# A helical minibinder at the surface of ribosome-binding factor A

The starting design was a helical minibinder of 79 residues, and modelling could not place it reliably on its target, bacterial ribosome-binding factor A. None of the binders described here was made or assayed; their structures and binding effects alike are predictions.

Target sequence: MNLHQQKSLSLIRELAARFFRDQTSTKSLVTVTNCLPSRDGKKVTILITVLPEKFEAEALFFARRHRTELREFIKTHSRLQILPFFEVELDLIEKGWNLADKVKDNGKKLKKK

Starting design: QLLNFAAGSGTPMMRRLARHAYRFVEFAAERPLSEEERRLFRQIIASIRRYIDAYADDPENREVIRMLEELIAELEEEL

Structure prediction before any mutation:
Amino acid sequence: MNLHQQKSLSLIRELAARFFRDQTSTKSLVTVTNCLPSRDGKKVTILITVLPEKFEAEALFFARRHRTELREFIKTHSRLQILPFFEVELDLIEKGWNLADKVKDNGKKLKKK
Amino acid sequence: QLLNFAAGSGTPMMRRLARHAYRFVEFAAERPLSEEERRLFRQIIASIRRYIDAYADDPENREVIRMLEELIAELEEEL
């Protein structure tokens, strides 16, 4: 990934975060954690986390339904000439890590810290 | 074999991803996975493959990508 592509992805990440912040309900917090290009460069996958977890499905459904609006938002708030198609997915790396961490110490729980 | 990825180079983000993948393998090897856990780990594997694809042409990440592919294979054996 070259430096120009990295700068474009950082801008896309920032604008996507702004879009979702402006569109979210007061019930949940949607955070953009990463943007990953496909190998052919035609697609960018925007990874999100949602708190509390019970709103993940709702937030993901909303994000997927509004991909065209997200693309138009990024188009109008940037100088990017050519935009990829956007997909939105949950960032499951953090969720899986939290699950694995919980099992690590089943027999004894550290209080505080 | 898995300890060797700690000696390899890679960007900080990709090294962190490899540490997560290592923990996922450890978690999956400790006990039988529930069906919900299997579905989650299949999605996690797909996510790791997206990272591999995003950095496939980056020579700094060549070694950590090789280790990620090995860790994915181990995780798939547990599913």

Each candidate was built from, and compared with, the best design up to that point, here called the parent. All changes were made to the binder, and target residues are identified as such.

## The second and third helices

As a result of R23Y/Y51R, predicted affinity toward the target was lost. The changes in effect swapped a positive charge on helix 2 with an aromatic ring on helix 3. Neither design had a dependable pose, so no contact explained the loss.

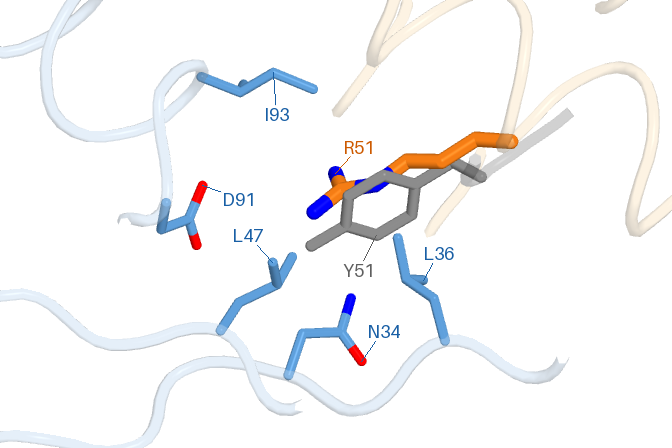
Y51R beside target N34, L36, L47, D91 and I93, with the old side chain gray, the new one orange and target residues blue. In every panel, a dashed line is a polar contact in that particular model; the description keeps to bonds found in a majority of the models.

Consider F24V. Relative to the parent, the computed affinity was neither raised nor lowered. Exchanging this helix 2 ring for a small branched side chain left the binder's placement uncertain, and the parent was retained.

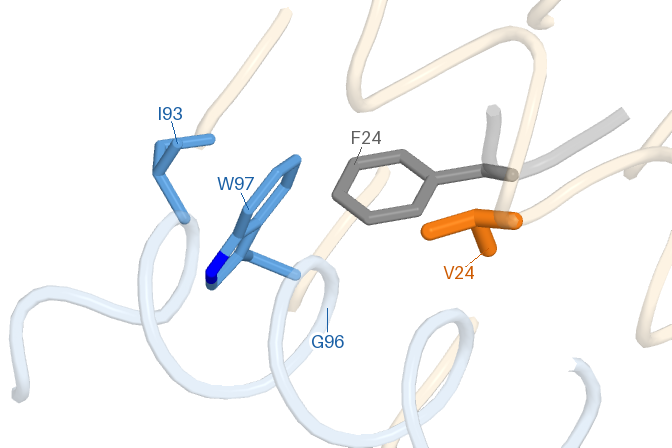
F24V with target I93, G96 and W97.

E30W/Y51L likely made a looser binder, according to the prediction. Helix 2 traded an acid for a bulky ring, while helix 3 traded tyrosine for an aliphatic side chain. With no reliable contacts, their contributions could not be separated.

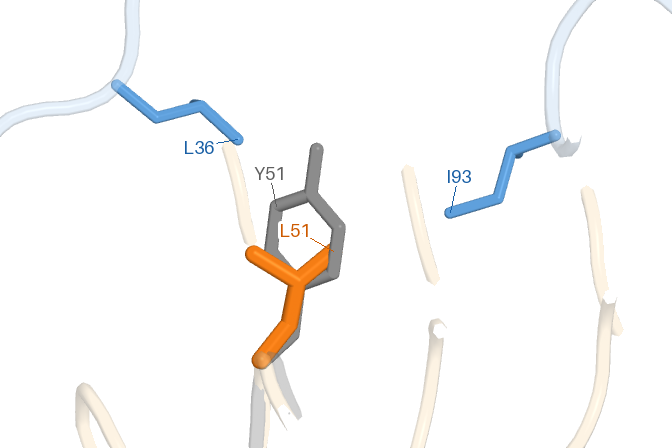
Y51L with target L36 and I93, the parent superimposed on the candidate's pose.

As a result of R23G/I48K, modelled affinity fell. The pose remained unresolved, so any explanation rested on general chemistry: glycine tends to destabilize helices, and lysine is costly to bury in place of isoleucine.

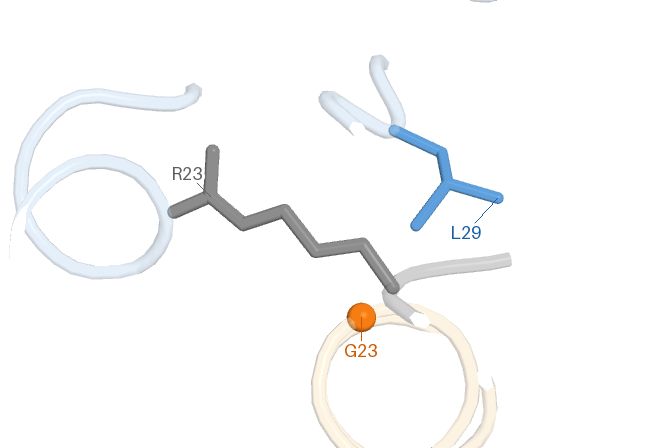
R23G with target L29, the parent superimposed on the candidate's pose.

Consider Y51V. The predicted affinity was lowered, this time by a change at position 51 alone. Although no contacts could be assigned, the result suggested that tyrosine supplied something valine lacked, perhaps its reach, ring or hydroxyl.

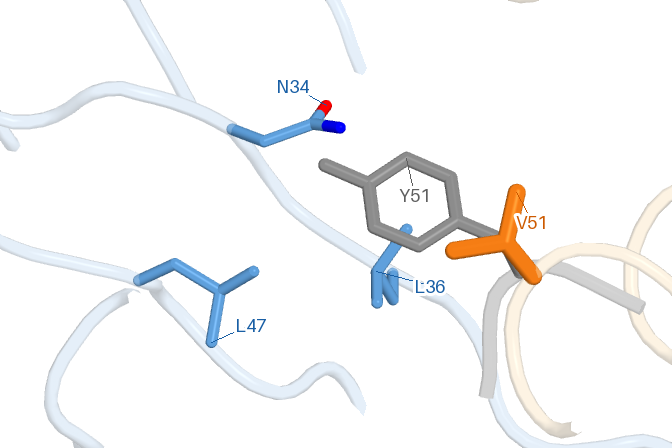
Y51V with target N34, L36 and L47.

I44W was predicted to make the binder neither tighter nor looser. Unlike the parent, this candidate could be placed, with the tryptophan on helix 3 resting against target L92 and I93. That hydrophobic contact brought no evident advantage, and the change was not kept.

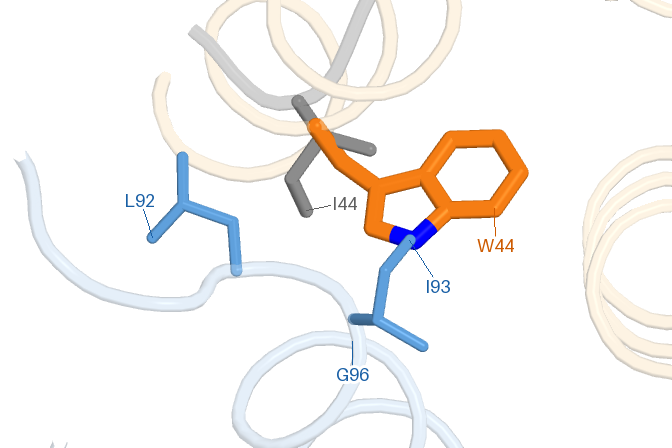
I44W with target L92, I93 and G96.

As a result of D53E, computed affinity was neither gained nor lost. The change lengthened a helix 3 side chain while preserving its negative charge, and the binding geometry stayed undefined.

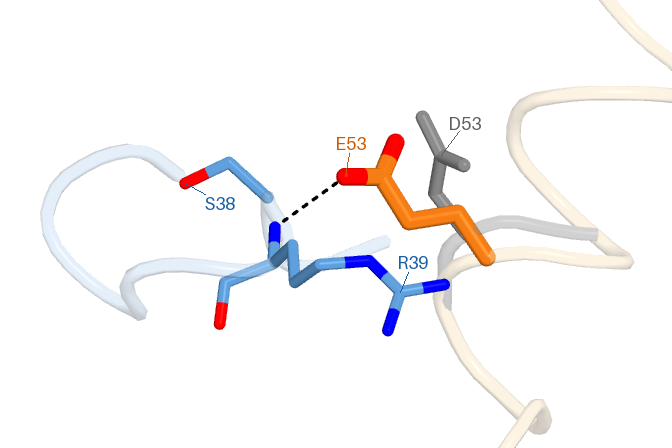
D53E with target S38 and R39.

Consider Y51A. Relative to the parent, the expected affinity was lowered, again without a trustworthy pose. Since alanine suits helices well, the loss shared with valine pointed toward the missing tyrosine side chain more than toward a weakened helix.

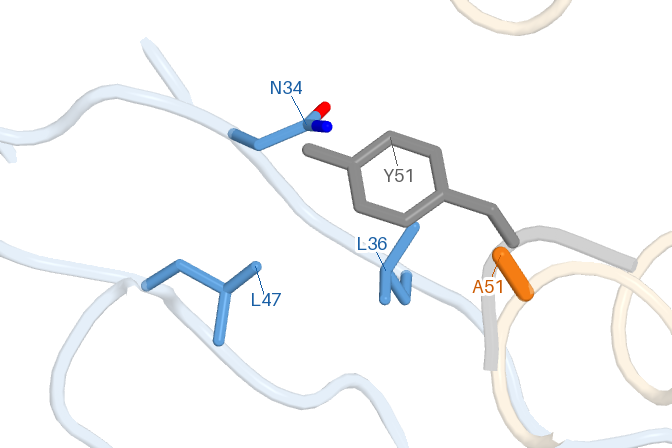
Y51A with target N34, L36 and L47.

F27Y/Y51V made the binder looser in the model. A hydroxyl was added to a helix 2 ring, but no contacts could be established. Y51V had already been unfavorable alone and could have accounted for the result, leaving the effect of F27Y unknown.

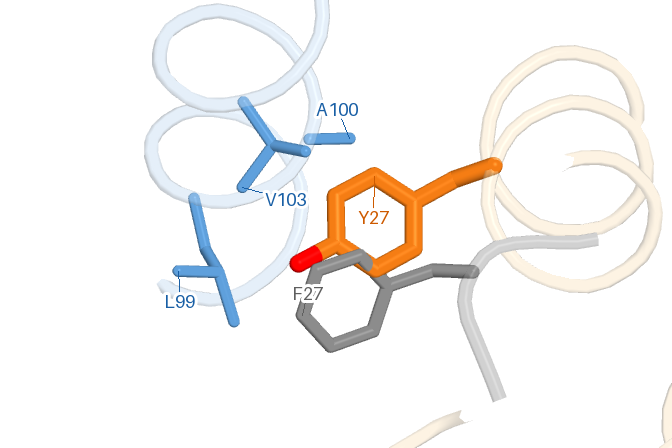
F27Y with target L99, A100 and V103.

As a result of F27M/D53Y, predicted affinity stayed about where it was. A flexible hydrophobic chain replaced the ring at position 27, and a ring replaced the acid at position 53, without settling the binder's orientation.

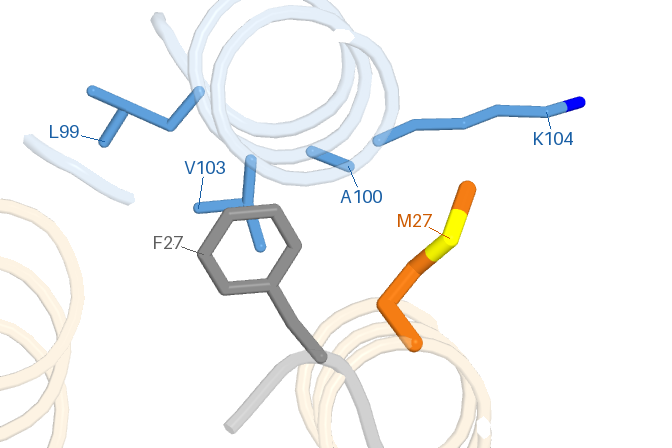
F27M with target L99, A100, V103 and K104.

Consider Q43Y/Y55R. The modelled affinity was lowered. Helix 3 gained a tyrosine midway along and exchanged another for arginine at its end; with the placement still in doubt, neither change could be singled out.

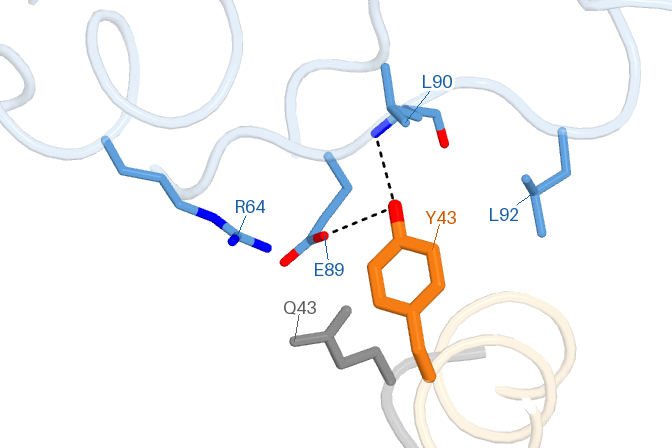
Q43Y with target R64, E89, L90 and L92.

## The helical face and its adjoining loops

F27Y/P32E likely made a tighter binder, by prediction. A defined pose emerged, in which Y27 lay against target L99, A100 and V103, while E32, in the loop after helix 2, only grazed target K111. The ring plausibly suited this hydrophobic patch, and removing proline may have freed the loop, but neither change was tried alone. This candidate became the parent.

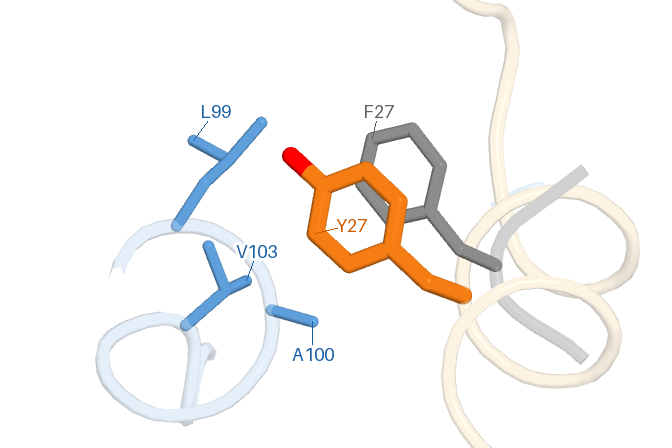
F27Y with target L99, A100 and V103.

As a result of F24H/A54W, a great deal of predicted affinity was lost. In the parent, F24 had nestled against target I93, G96 and W97, and A54 against target L36 and P37; the candidate could no longer be placed reliably. Histidine may have been too polar for the first site, or tryptophan too large for the second.

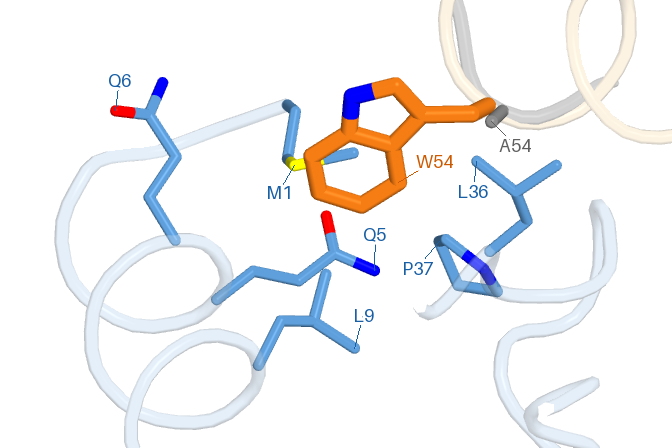
A54W with target M1, Q5, Q6, L9, L36 and P37, the candidate superimposed on the parent's pose.

Consider H20K. Relative to the parent, the computed affinity was raised substantially. On helix 2, lysine preserved the histidine's packing against target I93 and W97 and added a salt bridge to target E94. Its long hydrocarbon stem apparently covered the hydrophobic surface while carrying a positive charge to the neighboring acid. Elsewhere, binder R50 went from packing against target T45 to hydrogen bonding with it, and binder E37 and L40 lost contact with target L99 and K95, respectively. H20K was carried forward.

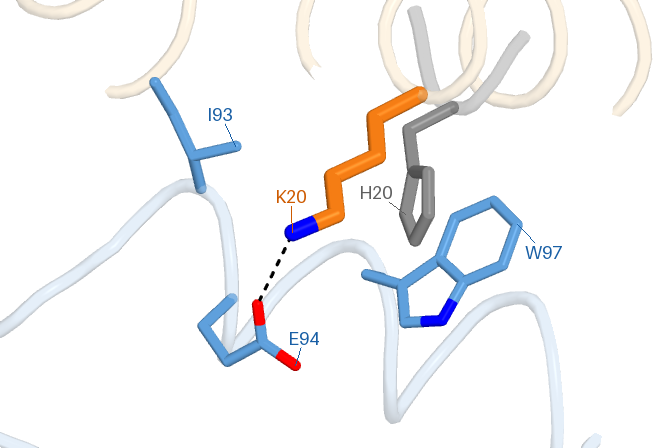
H20K with target I93, E94 and W97.

## Contacts with the target's strands and tail

Y51T/A56E was expected to make the binder looser. Y51 had hydrogen bonded to target N34 and lain against target L36, L47 and I93, whereas threonine reached only L36. In the loop after helix 3, E56 turned a marginal contact with target R39 into a salt bridge, but binder A28 and E78 lost their bonds to target K111. Given the earlier replacements of Y51, losing the tyrosine probably outweighed the new charge pair.

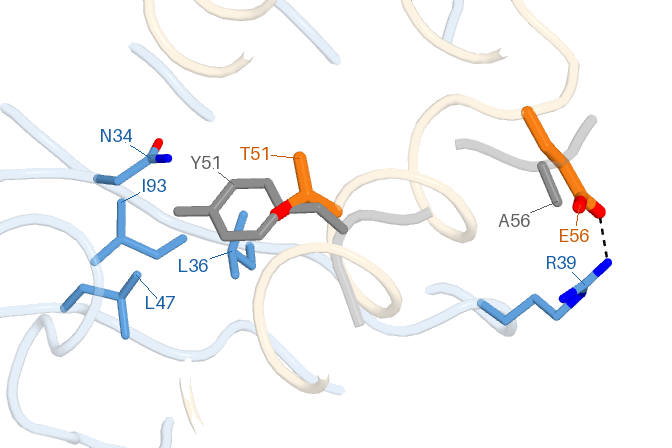
Y51T/A56E with target N34, L36, R39, L47 and I93.

As a result of R31V/A56R, modelled affinity was gained. In the loop after helix 2, R31 had brushed target V103, K109, L110 and K111, and valine kept these light contacts except that with V103. R56 packed against target R39, despite bringing like charges together. Binder E37 and L40 regained target L99 and K95, and E37 formed a salt bridge with target K108. Removing a positive charge beside the lysine-rich tail may have helped, although neither change was isolated. Both passed into the new parent.

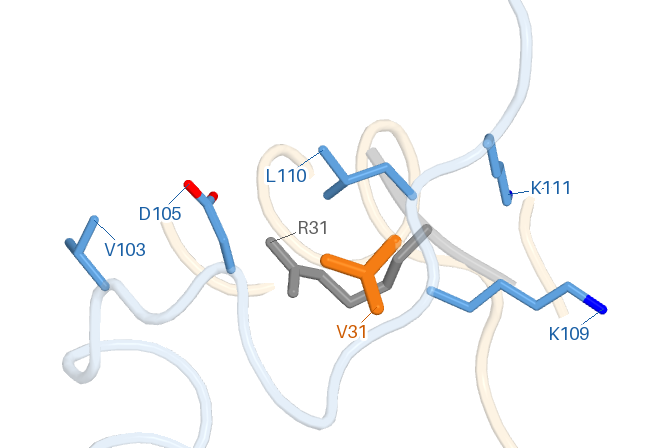
R31V with target V103, D105, K109, L110 and K111.

Consider A28W/D53E. The predicted affinity was lowered sharply. On helix 2, W28 retained the backbone hydrogen bond to target K111 and added packing against target A100, while E53 preserved the salt bridge to target R39. However, binder E32, L40 and F41 lost their packing against target K109, K95 and L99, respectively. Since D53E alone had been neutral, albeit in the starting design, the likelier cause was the bulk of tryptophan displacing neighboring contacts.

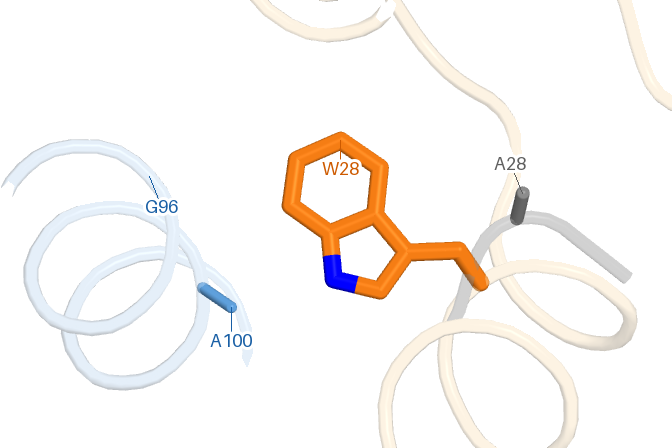
A28W with target G96 and A100.

## The interface as a whole

The best design combined H20K/F27Y/R31V/P32E/A56R. It was predicted to bind far better than the starting design, and its interface was modelled with confidence.

Final design: QLLNFAAGSGTPMMRRLARKAYRFVEYAAEVELSEEERRLFRQIIASIRRYIDAYRDDPENREVIRMLEELIAELEEEL

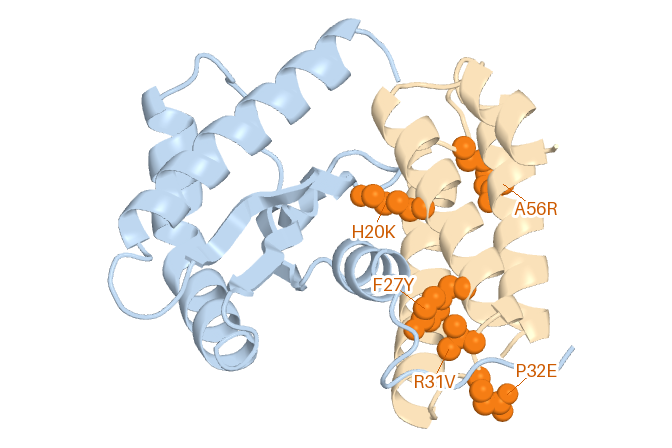
The final complex, with the target pale blue, the binder pale orange and side chains differing from the start shown as orange spheres.

The predictions favored a hydrophobic binder face laid over the target helix from L92 to A100. Binder L17, F24, I44 and I48 gathered around target I93, while binder Y27 and F41 covered target L99. Binder Y51 linked that helix to the target's strands, with a ring for packing and a hydroxyl suited to hydrogen bonding; every candidate that replaced it fared worse. Positions 24 and 44 tolerated a hydrophobic side chain of different size, at least in the starting design.

Around this core, the clearest computed preference was for lysine at position 20, opposite target E94. In the final model, binder E37 and E78 paired with target K108 and K111, binder D53 and D57 with target R39, and binder R50 with target E89. The backbone of binder E30 and E32 hydrogen bonded to the target's tail, with an uncharged valine between them. Charge pairing alone was an incomplete guide, since the favored design carried R56 beside target R39.

The predictions argued most directly against removing Y51. More tentatively, because these changes came in pairs, they favored keeping alanine at positions 28 and 54 instead of tryptophan, and avoiding glycine at position 23 and polar or charged side chains at positions 24 and 48.